# An antibody Fv against a monooxygenase from Apibacter adventoris

## The starting interface

The starting design was an antibody Fv modelled across a helical surface and an adjoining strand of its target, the antibiotic biosynthesis monooxygenase of Apibacter adventoris.

Target sequence: MTELKIIATLIIKNGYNREFEEILHFIADESRKESGNISYEIHQDIKNPLKFLILETWKSQEAINEHNLTLHFKKFTDSIKNKIDMLQIDIIKKIY

Starting design: VH: EVQLVQSGPELKKPGASVKVSCKASGYTFTSYGINWVRQAPGQGLEWMGWISADDGQTTYADDFKGRFVFSLDTSVSTAYLQISSLKAEDTAVYYCERETTSNNWGQGTLVTVSS VL: DIQVTQSPSSLSASVGDRVTITCITSTDIFFFLNWYQQKPGKVPKLLISGATFRLPGVPSRFSGSGSGTDFTLTISSLQPEDVATYYCLQTLMFPLTFGQGTKVEIK

This is the structural model for those sequences.
Amino acid sequence: MTELKIIATLIIKNGYNREFEEILHFIADESRKESGNISYEIHQDIKNPLKFLILETWKSQEAINEHNLTLHFKKFTDSIKNKIDMLQIDIIKKIY
Amino acid sequence: EVQLVQSGPELKKPGASVKVSCKASGYTFTSYGINWVRQAPGQGLEWMGWISADDGQTTYADDFKGRFVFSLDTSVSTAYLQISSLKAEDTAVYYCERETTSNNWGQGTLVTVSS
Amino acid sequence: DIQVTQSPSSLSASVGDRVTITCITSTDIFFFLNWYQQKPGKVPKLLISGATFRLPGVPSRFSGSGSGTDFTLTISSLQPEDVATYYCLQTLMFPLTFGQGTKVEIK
């Protein structure tokens, strides 16, 4: 099984920062409890306070698939859908 | 072994109500969500909505807001779909499905609404 | 809401033919797409999750490809037991949305 990384980039609508930080802390804490999770980190862009990156490392594609079906993931995506201007999700592997 | 066992077929008149059950076994019921999916005769699959088994949080697709109500009884690991004020167009097979990579669907419950 | 357009609505092919089924979404859903098979009179069965991940026990002639807004299910060599209706499902955000389905028949 090959470790995989996810970079999720979000730009939120103005006025939601406090609510989003709470949502992001919750998804990070719950995701770190999953046996397939290696790491789950929330980052904010140093120049744009509305831009967030979630840096994730998972044990396998199966672990990612299981994560995407969890209650905390479903609640997370539902809670953000009307509060974001942009979402990008990349699955990547280390090649060097 | 994970199983989702649904209640038997129902024949109802317009204006009545029906409650379909979906009893889960073989896993921790409160750890997964339940999707409800409708399939009218000869038609495709329609996602009706979702219920979180841990706290009962629900999301309904627009066409199913109103007369369709999801609920749970966690003490018996059972999800419910209640349909009120039944109409002929509610005639369909109703499936429950556990959100997993293991592909767990109930066997379906046929609800027939006719005079 | 994320719209999903599946094509074709039906097709007829010979045993051994390569069959392709396409789903196009109204917005970028990355890899959040499942493919289901429903044989006549049966419950749906998940074949492919996450656009490309074939579930255990699914024959290797089934493959999923694509990302973003354009997704394809391919049956490399159609078999008689593959007669079914196939559905895609976007799984990124609620409400989840099925494609209209593709009925596959043997000539």

Binder residues are labelled HC (heavy chain) or LC (light chain), and unlabelled residues belong to the target. Numbering is sequential along each chain and follows no antibody scheme. All structures and outcomes came from computation, and none was measured experimentally.

In CDR-H2, HC Trp50 lay against Leu71, Lys74 and Lys75 of the target. Lys75 also formed salt bridges with HC Asp54 and HC Asp55, hydrogen-bonded to HC Ser52 and touched HC Gln57. In CDR-H3, HC Glu99 met Leu69 and paired with Lys74.

The light chain offered a more hydrophobic surface. LC Phe30, LC Phe31 and LC Phe32 spanned the strand from Leu87 to Ile91 and reached the helical residues Asn68 and Phe73, while LC Met93 and LC Phe94 sat by Lys81. Each mutant was built from, and compared with, the best design so far, called the parent.

## CDR-L1 and the heavy-chain loops

Carrying HC D54T + LC F32N + LC F53E, the Fv was predicted to be a far weaker binder than the parent, which was retained. HC Asp54 had supplied a negative charge to Lys75, LC Phe32 had covered Asn68, Phe73 and Ile89, and LC Phe53 had only grazed Asn65. The mutant could not be placed reliably, so its contacts were unknown. Removing a charge partner and putting an amide beside a hydrophobic patch were both plausible costs.

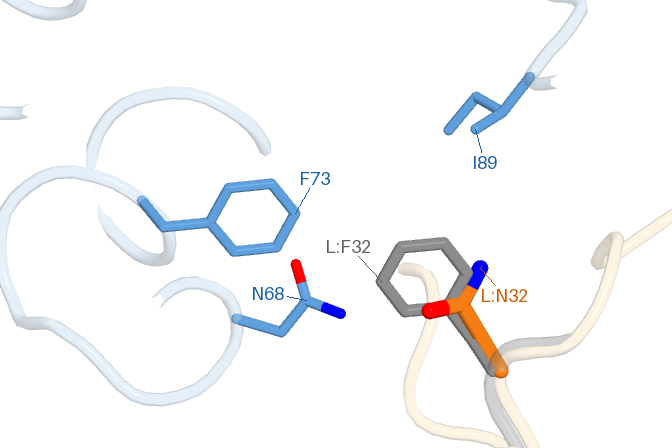
LC F32N is shown on the parent's pose beside target Asn68, Phe73 and Ile89, with the old side chain gray, the new one orange and target residues blue. Throughout, dashed lines are the polar contacts of just the one model drawn; the discussion ignores those that don't recur across predictions.

After HC E99V + LC F32L, the binder was expected to hold the target more tightly, and this mutant became the parent. HC Val99 gave up the salt bridge to Lys74 but stayed against Leu69, a natural partner for a nonpolar side chain. LC Leu32 kept Asn68 and Phe73 while releasing Ile89. Nearby, LC Phe31 exchanged Ile89 for Ile64 and Asn68, and HC Thr101 gained Glu66. The salt bridge was thus dispensable in this setting, and the gain may have come from repacking against the helices, although neither swap was tested alone.

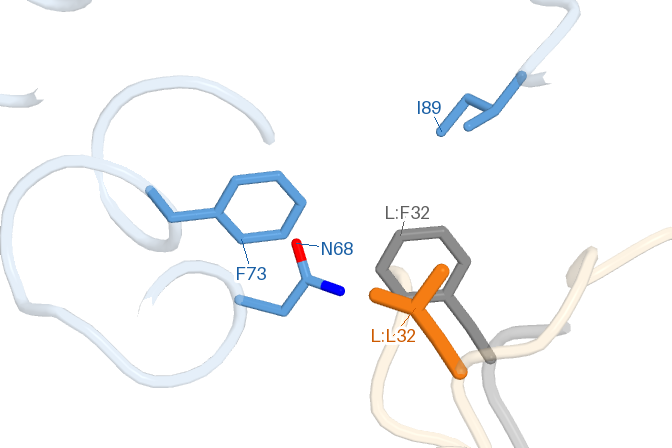
LC F32L is shown with target Asn68, Phe73 and Ile89.

When HC S52G + LC F30W was introduced, the modelled complex was far weaker, and the swaps were discarded. Glycine lacked the hydroxyl through which HC Ser52 had bonded to Lys75. LC Phe30 had rested on Leu87, Gln88 and Ile89, whereas the tryptophan lay on Ile89 and Ile91 and hydrogen-bonded to the Ile89 backbone. Meanwhile LC Phe31 lost Asn68, LC Leu32 lost Phe73, and the framework residue LC Ser49 lost a backbone hydrogen bond with Asn65. The new bond to the strand apparently did not repay these losses on the helices.

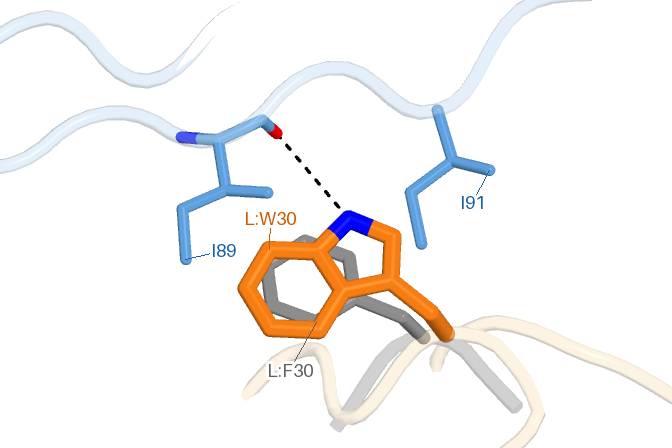
LC F30W is shown with target Ile89 and Ile91, the parent being laid onto the mutant's pose.

Within the heavy-chain loops, HC Y32R + HC D54G + HC D55A strongly disfavored predicted binding, and the parent stood. No dependable pose emerged. HC Tyr32 had only brushed Leu71, but both aspartates had paired with Lys75. Removing them while adding an arginine probably left this surface poorly matched to a lysine-bearing helix.

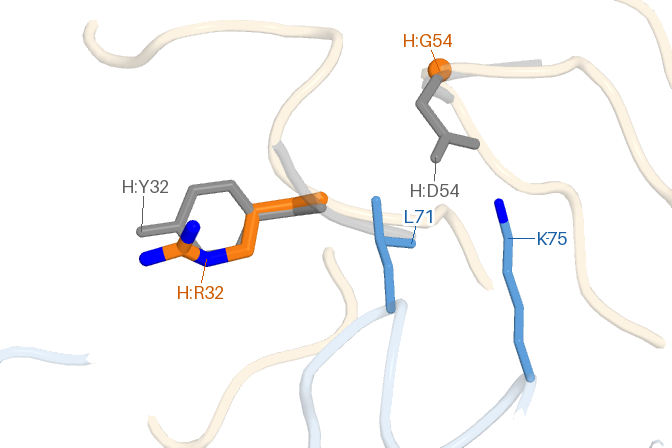
HC Y32R + HC D54G is shown on the parent's pose with target Leu71 and Lys75.

Computational scoring placed HC A53G + HC T101L + LC F53W above the parent, and all three swaps were carried forward. HC Leu101 kept the threonine's contacts with Asn65 and Glu66 and extended to Leu69. In CDR-L2, LC Trp53 retained Glu62 and added Gln61 with its larger ring system. HC Gly53, like the alanine, scarcely reached Leu71. Broader packing on the helix was the likeliest explanation, though the individual shares could not be separated.

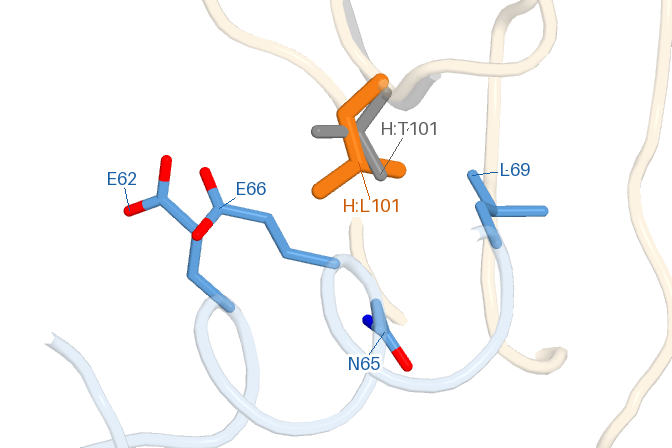
HC T101L is shown with target Glu62, Asn65, Glu66 and Leu69.

## CDR-L3 and the helix around Thr77

HC S52E + LC L92Y gave a far worse predicted binder, which was set aside. In the parent, HC Ser52 bonded to Lys75 and LC Leu92 made a backbone hydrogen bond with Thr77. The mutant had no trustworthy pose. Although glutamate might seem a good partner for lysine, both swaps added bulk, and either could have crowded a closely fitted loop.

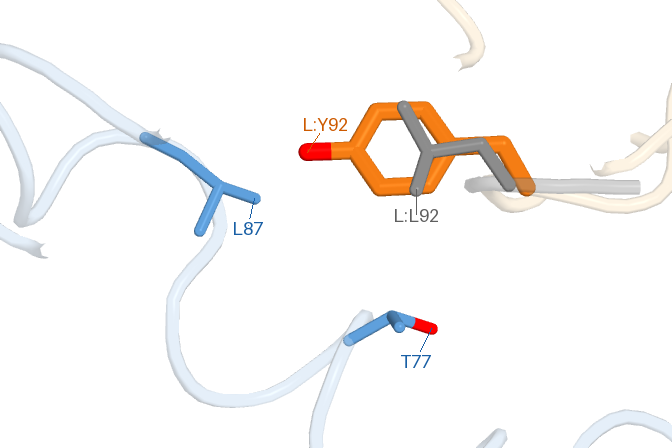
LC L92Y is shown with target Thr77 and Leu87.

With LC D28Q + LC L92R, the Fv was computed to be a much weaker binder, so the parent was kept. LC Asp28 had made only glancing contact with Gln88, and the mutant's placement was too uncertain to show whether the bond with Thr77 survived. A backbone bond needs no particular side chain, but a long, charged replacement for LC Leu92 may have disturbed the loop that presented it.

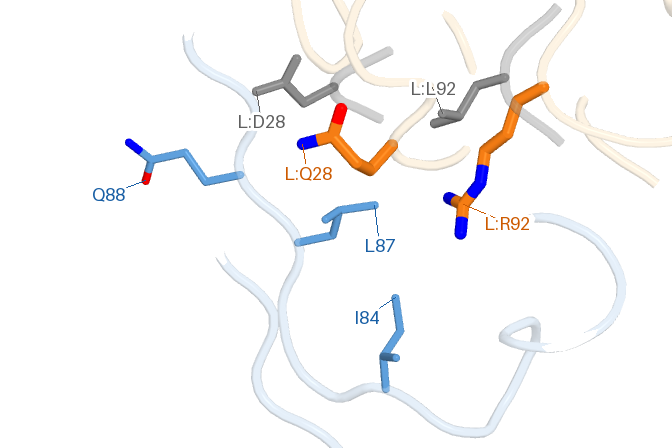
LC D28Q + LC L92R is shown with target Ile84, Leu87 and Gln88.

After LC M93T + LC L96W, the modelled binder held the target more loosely than the parent did, and neither swap was kept. LC Met93 had lain against Lys81, whereas the shorter threonine merely skimmed Thr77, Asp78 and Lys81. LC Trp96 did pack against Lys74, which the leucine had hardly reached. Either this contact failed to offset the loss at Lys81, or the tryptophan may have carried a cost of its own.

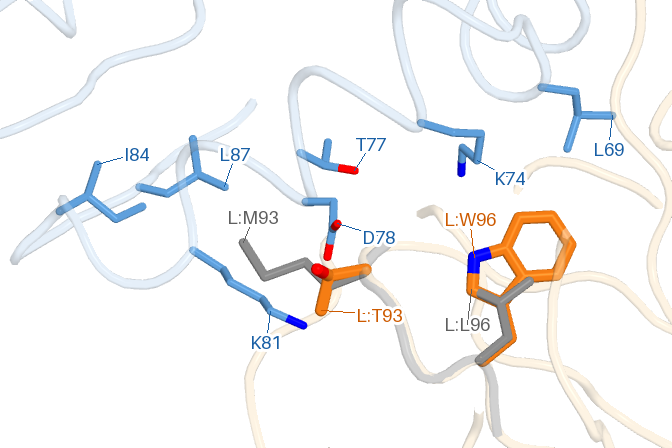
LC M93T + LC L96W is shown with target Leu69, Lys74, Thr77, Asp78, Lys81, Ile84 and Leu87.

## The loops around Leu69 and Leu71

Introducing HC Y32T + HC S52N made the predicted complex much weaker and left the parent in place. HC Thr32 remained as marginal to Leu71 as the tyrosine had been. HC Asn52, though polar, did not reproduce the serine's hydrogen bond to Lys75. In addition, HC Trp50 lost Lys74 and Lys75, and HC Asp54 lost Leu71, suggesting that much of CDR-H2 had been unseated.

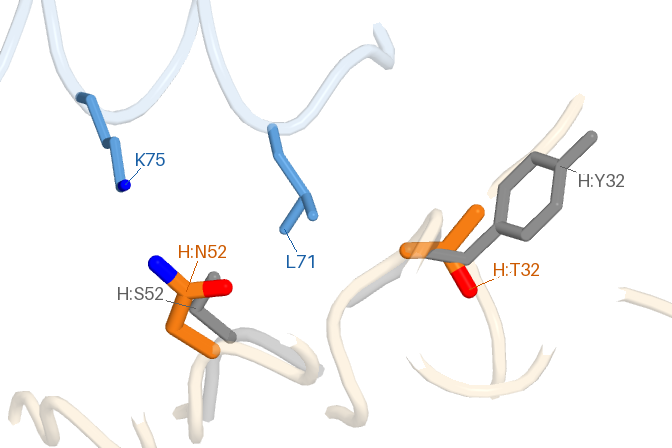
HC Y32T + HC S52N is shown with target Leu71 and Lys75.

In the binding loops, HC S31G + HC G53Y + HC T100D heavily disfavored computed binding and was not adopted. HC Gly31 gained a backbone-to-backbone hydrogen bond with Leu71, which the serine had only grazed. However, HC Tyr53 found no stable partner, and HC Asp100 stayed at the fringe of Leu69. The contact losses fell on unchanged residues, as HC Trp50 left both lysines and HC Asp54 lost its salt bridge to Lys75. These probably outweighed the new bond.

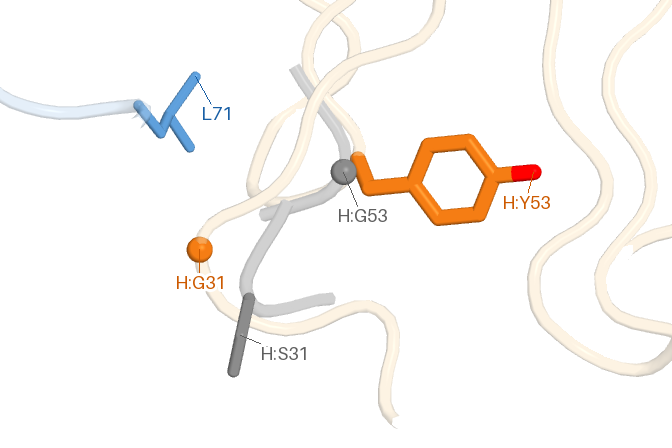
HC S31G + HC G53Y is shown with target Leu71.

The prediction for HC T100I + LC L92K fell far below that for the parent, which was retained. HC Thr100 had lightly touched Leu69, and LC Leu92 had bonded with Thr77, but no credible pose was available for comparison. Isoleucine seemed chemically suited to Leu69, so suspicion fell on the lysine, given the earlier tyrosine and arginine mutants at that position. Each of those, however, had also carried another swap.

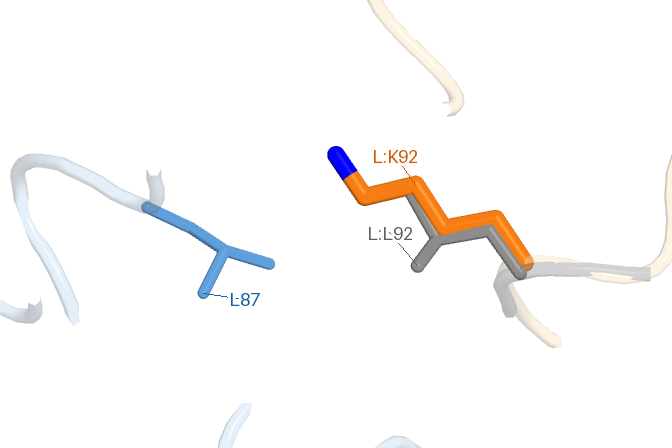
LC L92K is shown on the parent's pose with target Leu87.

HC G53I + LC F94V yielded a much worse binder in the model and was dropped. Its position on the target was unresolved. LC Phe94 had packed against Lys74 and Asp78 and made a backbone hydrogen bond with Lys81. Valine may have been too short to cover that stretch, while isoleucine in place of HC Gly53 may have strained the loop beside Leu71.

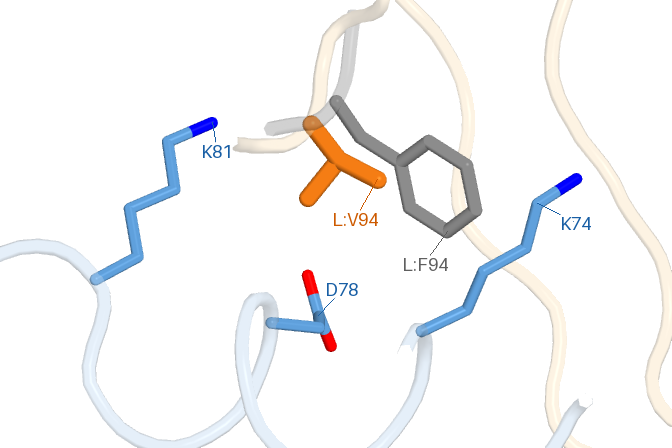
LC F94V is shown with target Lys74, Asp78 and Lys81.

Carrying HC Y32I + LC G50N, the Fv was expected to bind far more weakly, and the parent remained. HC Tyr32 and LC Gly50 had made only faint contact with Leu71 and Asn65, respectively, and the mutant could not be positioned with confidence. The contacts did not explain so large a loss.

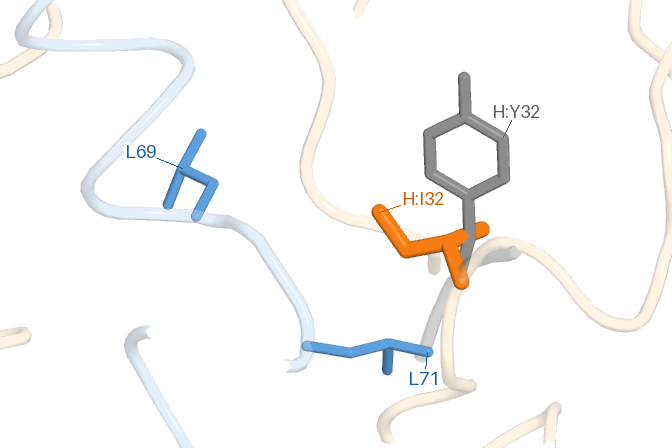
HC Y32I is shown on the parent's pose with target Leu69 and Leu71.

## CDR-L3 between Lys74 and Lys81

After LC T91I + LC M93F, the binder was predicted to grip the target more tightly, and the mutant replaced the parent. LC Ile91 preserved the threonine's backbone hydrogen bond with Lys74. LC Phe93 kept the methionine's contact with Lys81 and added Thr77. A broad ring plausibly covered this helical turn better, consistent with the poorer result for the short threonine at LC position 93, although the isoleucine may also have contributed.

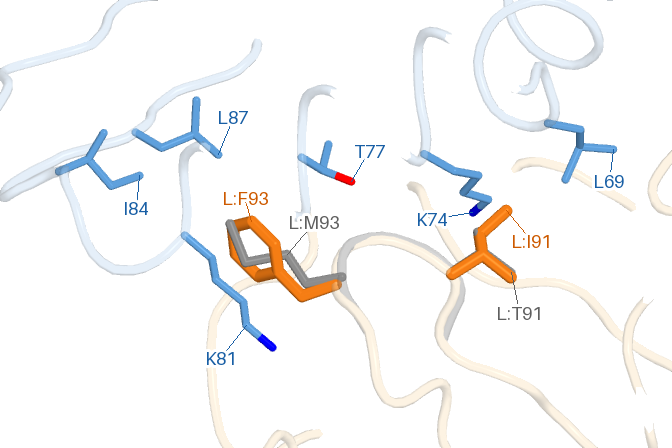
LC T91I + LC M93F is shown with target Leu69, Lys74, Thr77, Lys81, Ile84 and Leu87.

When HC G53S + LC I91P was introduced, the computed complex was far weaker, and the parent was kept. Little changed locally, since HC Ser53 still only brushed Leu71 and LC Pro91 retained the backbone bond with Lys74. Elsewhere, HC Gln57 lost Lys75, LC Leu32 lost Phe73 and LC Ser49 lost its bond with Asn65. Both swaps restricted backbone freedom, which may have shifted how the loops sat.

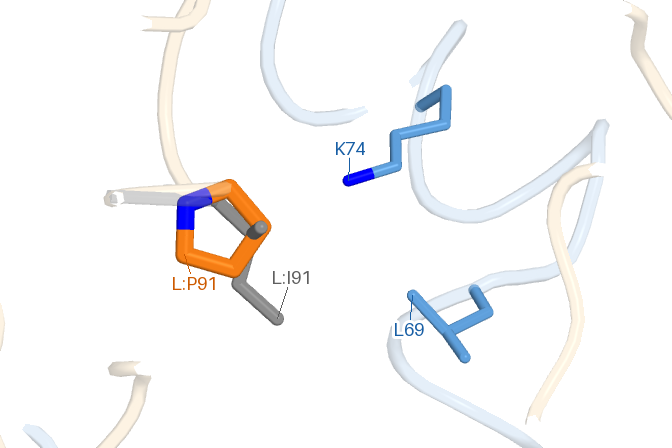
LC I91P is shown with target Leu69 and Lys74.

## The interface as a whole

The best design combined HC A53G + HC E99V + HC T101L with LC F32L + LC F53W + LC T91I + LC M93F. It was predicted to bind far better than the starting design, and its interface was modelled with confidence.

Final design: VH: EVQLVQSGPELKKPGASVKVSCKASGYTFTSYGINWVRQAPGQGLEWMGWISGDDGQTTYADDFKGRFVFSLDTSVSTAYLQISSLKAEDTAVYYCERVTLSNNWGQGTLVTVSS VL: DIQVTQSPSSLSASVGDRVTITCITSTDIFFLLNWYQQKPGKVPKLLISGATWRLPGVPSRFSGSGSGTDFTLTISSLQPEDVATYYCLQILFFPLTFGQGTKVEIK

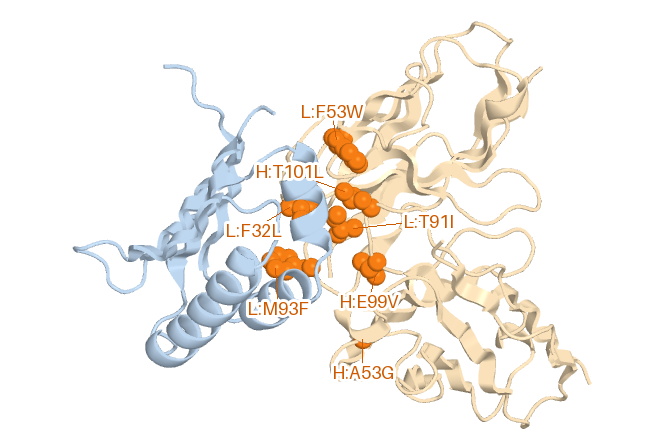
The whole final complex is shown with the target pale blue, the binder pale orange and the side chains that differ from the start as orange spheres.

Because every mutant combined swaps, preferences at single positions remained inferences. The predictions favored a polar, acidic site around Lys75, built from HC Asp54, HC Asp55 and HC Gln57 beside the aromatic HC Trp50. They also favored keeping HC Ser52, although its hydrogen bond was not among the final contacts, and a minimal residue such as HC Gly53.

Elsewhere they favored nonpolar packing. Aliphatic HC Val99 and HC Leu101 suited Leu69, and LC Leu32 suited Asn68 and Phe73. Aromatic rings covered the flanks, with LC Trp53 on Gln61 and Glu62, LC Phe30 on the strand, LC Phe31 on Ile64 and Ile91, and LC Phe93 and LC Phe94 along the helix from Lys74 to Lys81. Backbone hydrogen bonds linked LC Ser49, LC Ile91 and LC Leu92 to Asn65, Lys74 and Thr77, respectively.

The predictions disfavored mutants that removed the CDR-H2 aspartates, shortened LC residues 93 or 94, enlarged LC Phe30, put proline at LC position 91, or replaced LC Leu92. Even lightly contacting residues, including HC Tyr32, HC Thr100 and LC Gly50, could not be assumed free to change. Overall, the models favored extending hydrophobic coverage of the helices while preserving the Lys75 site and the backbone bonds.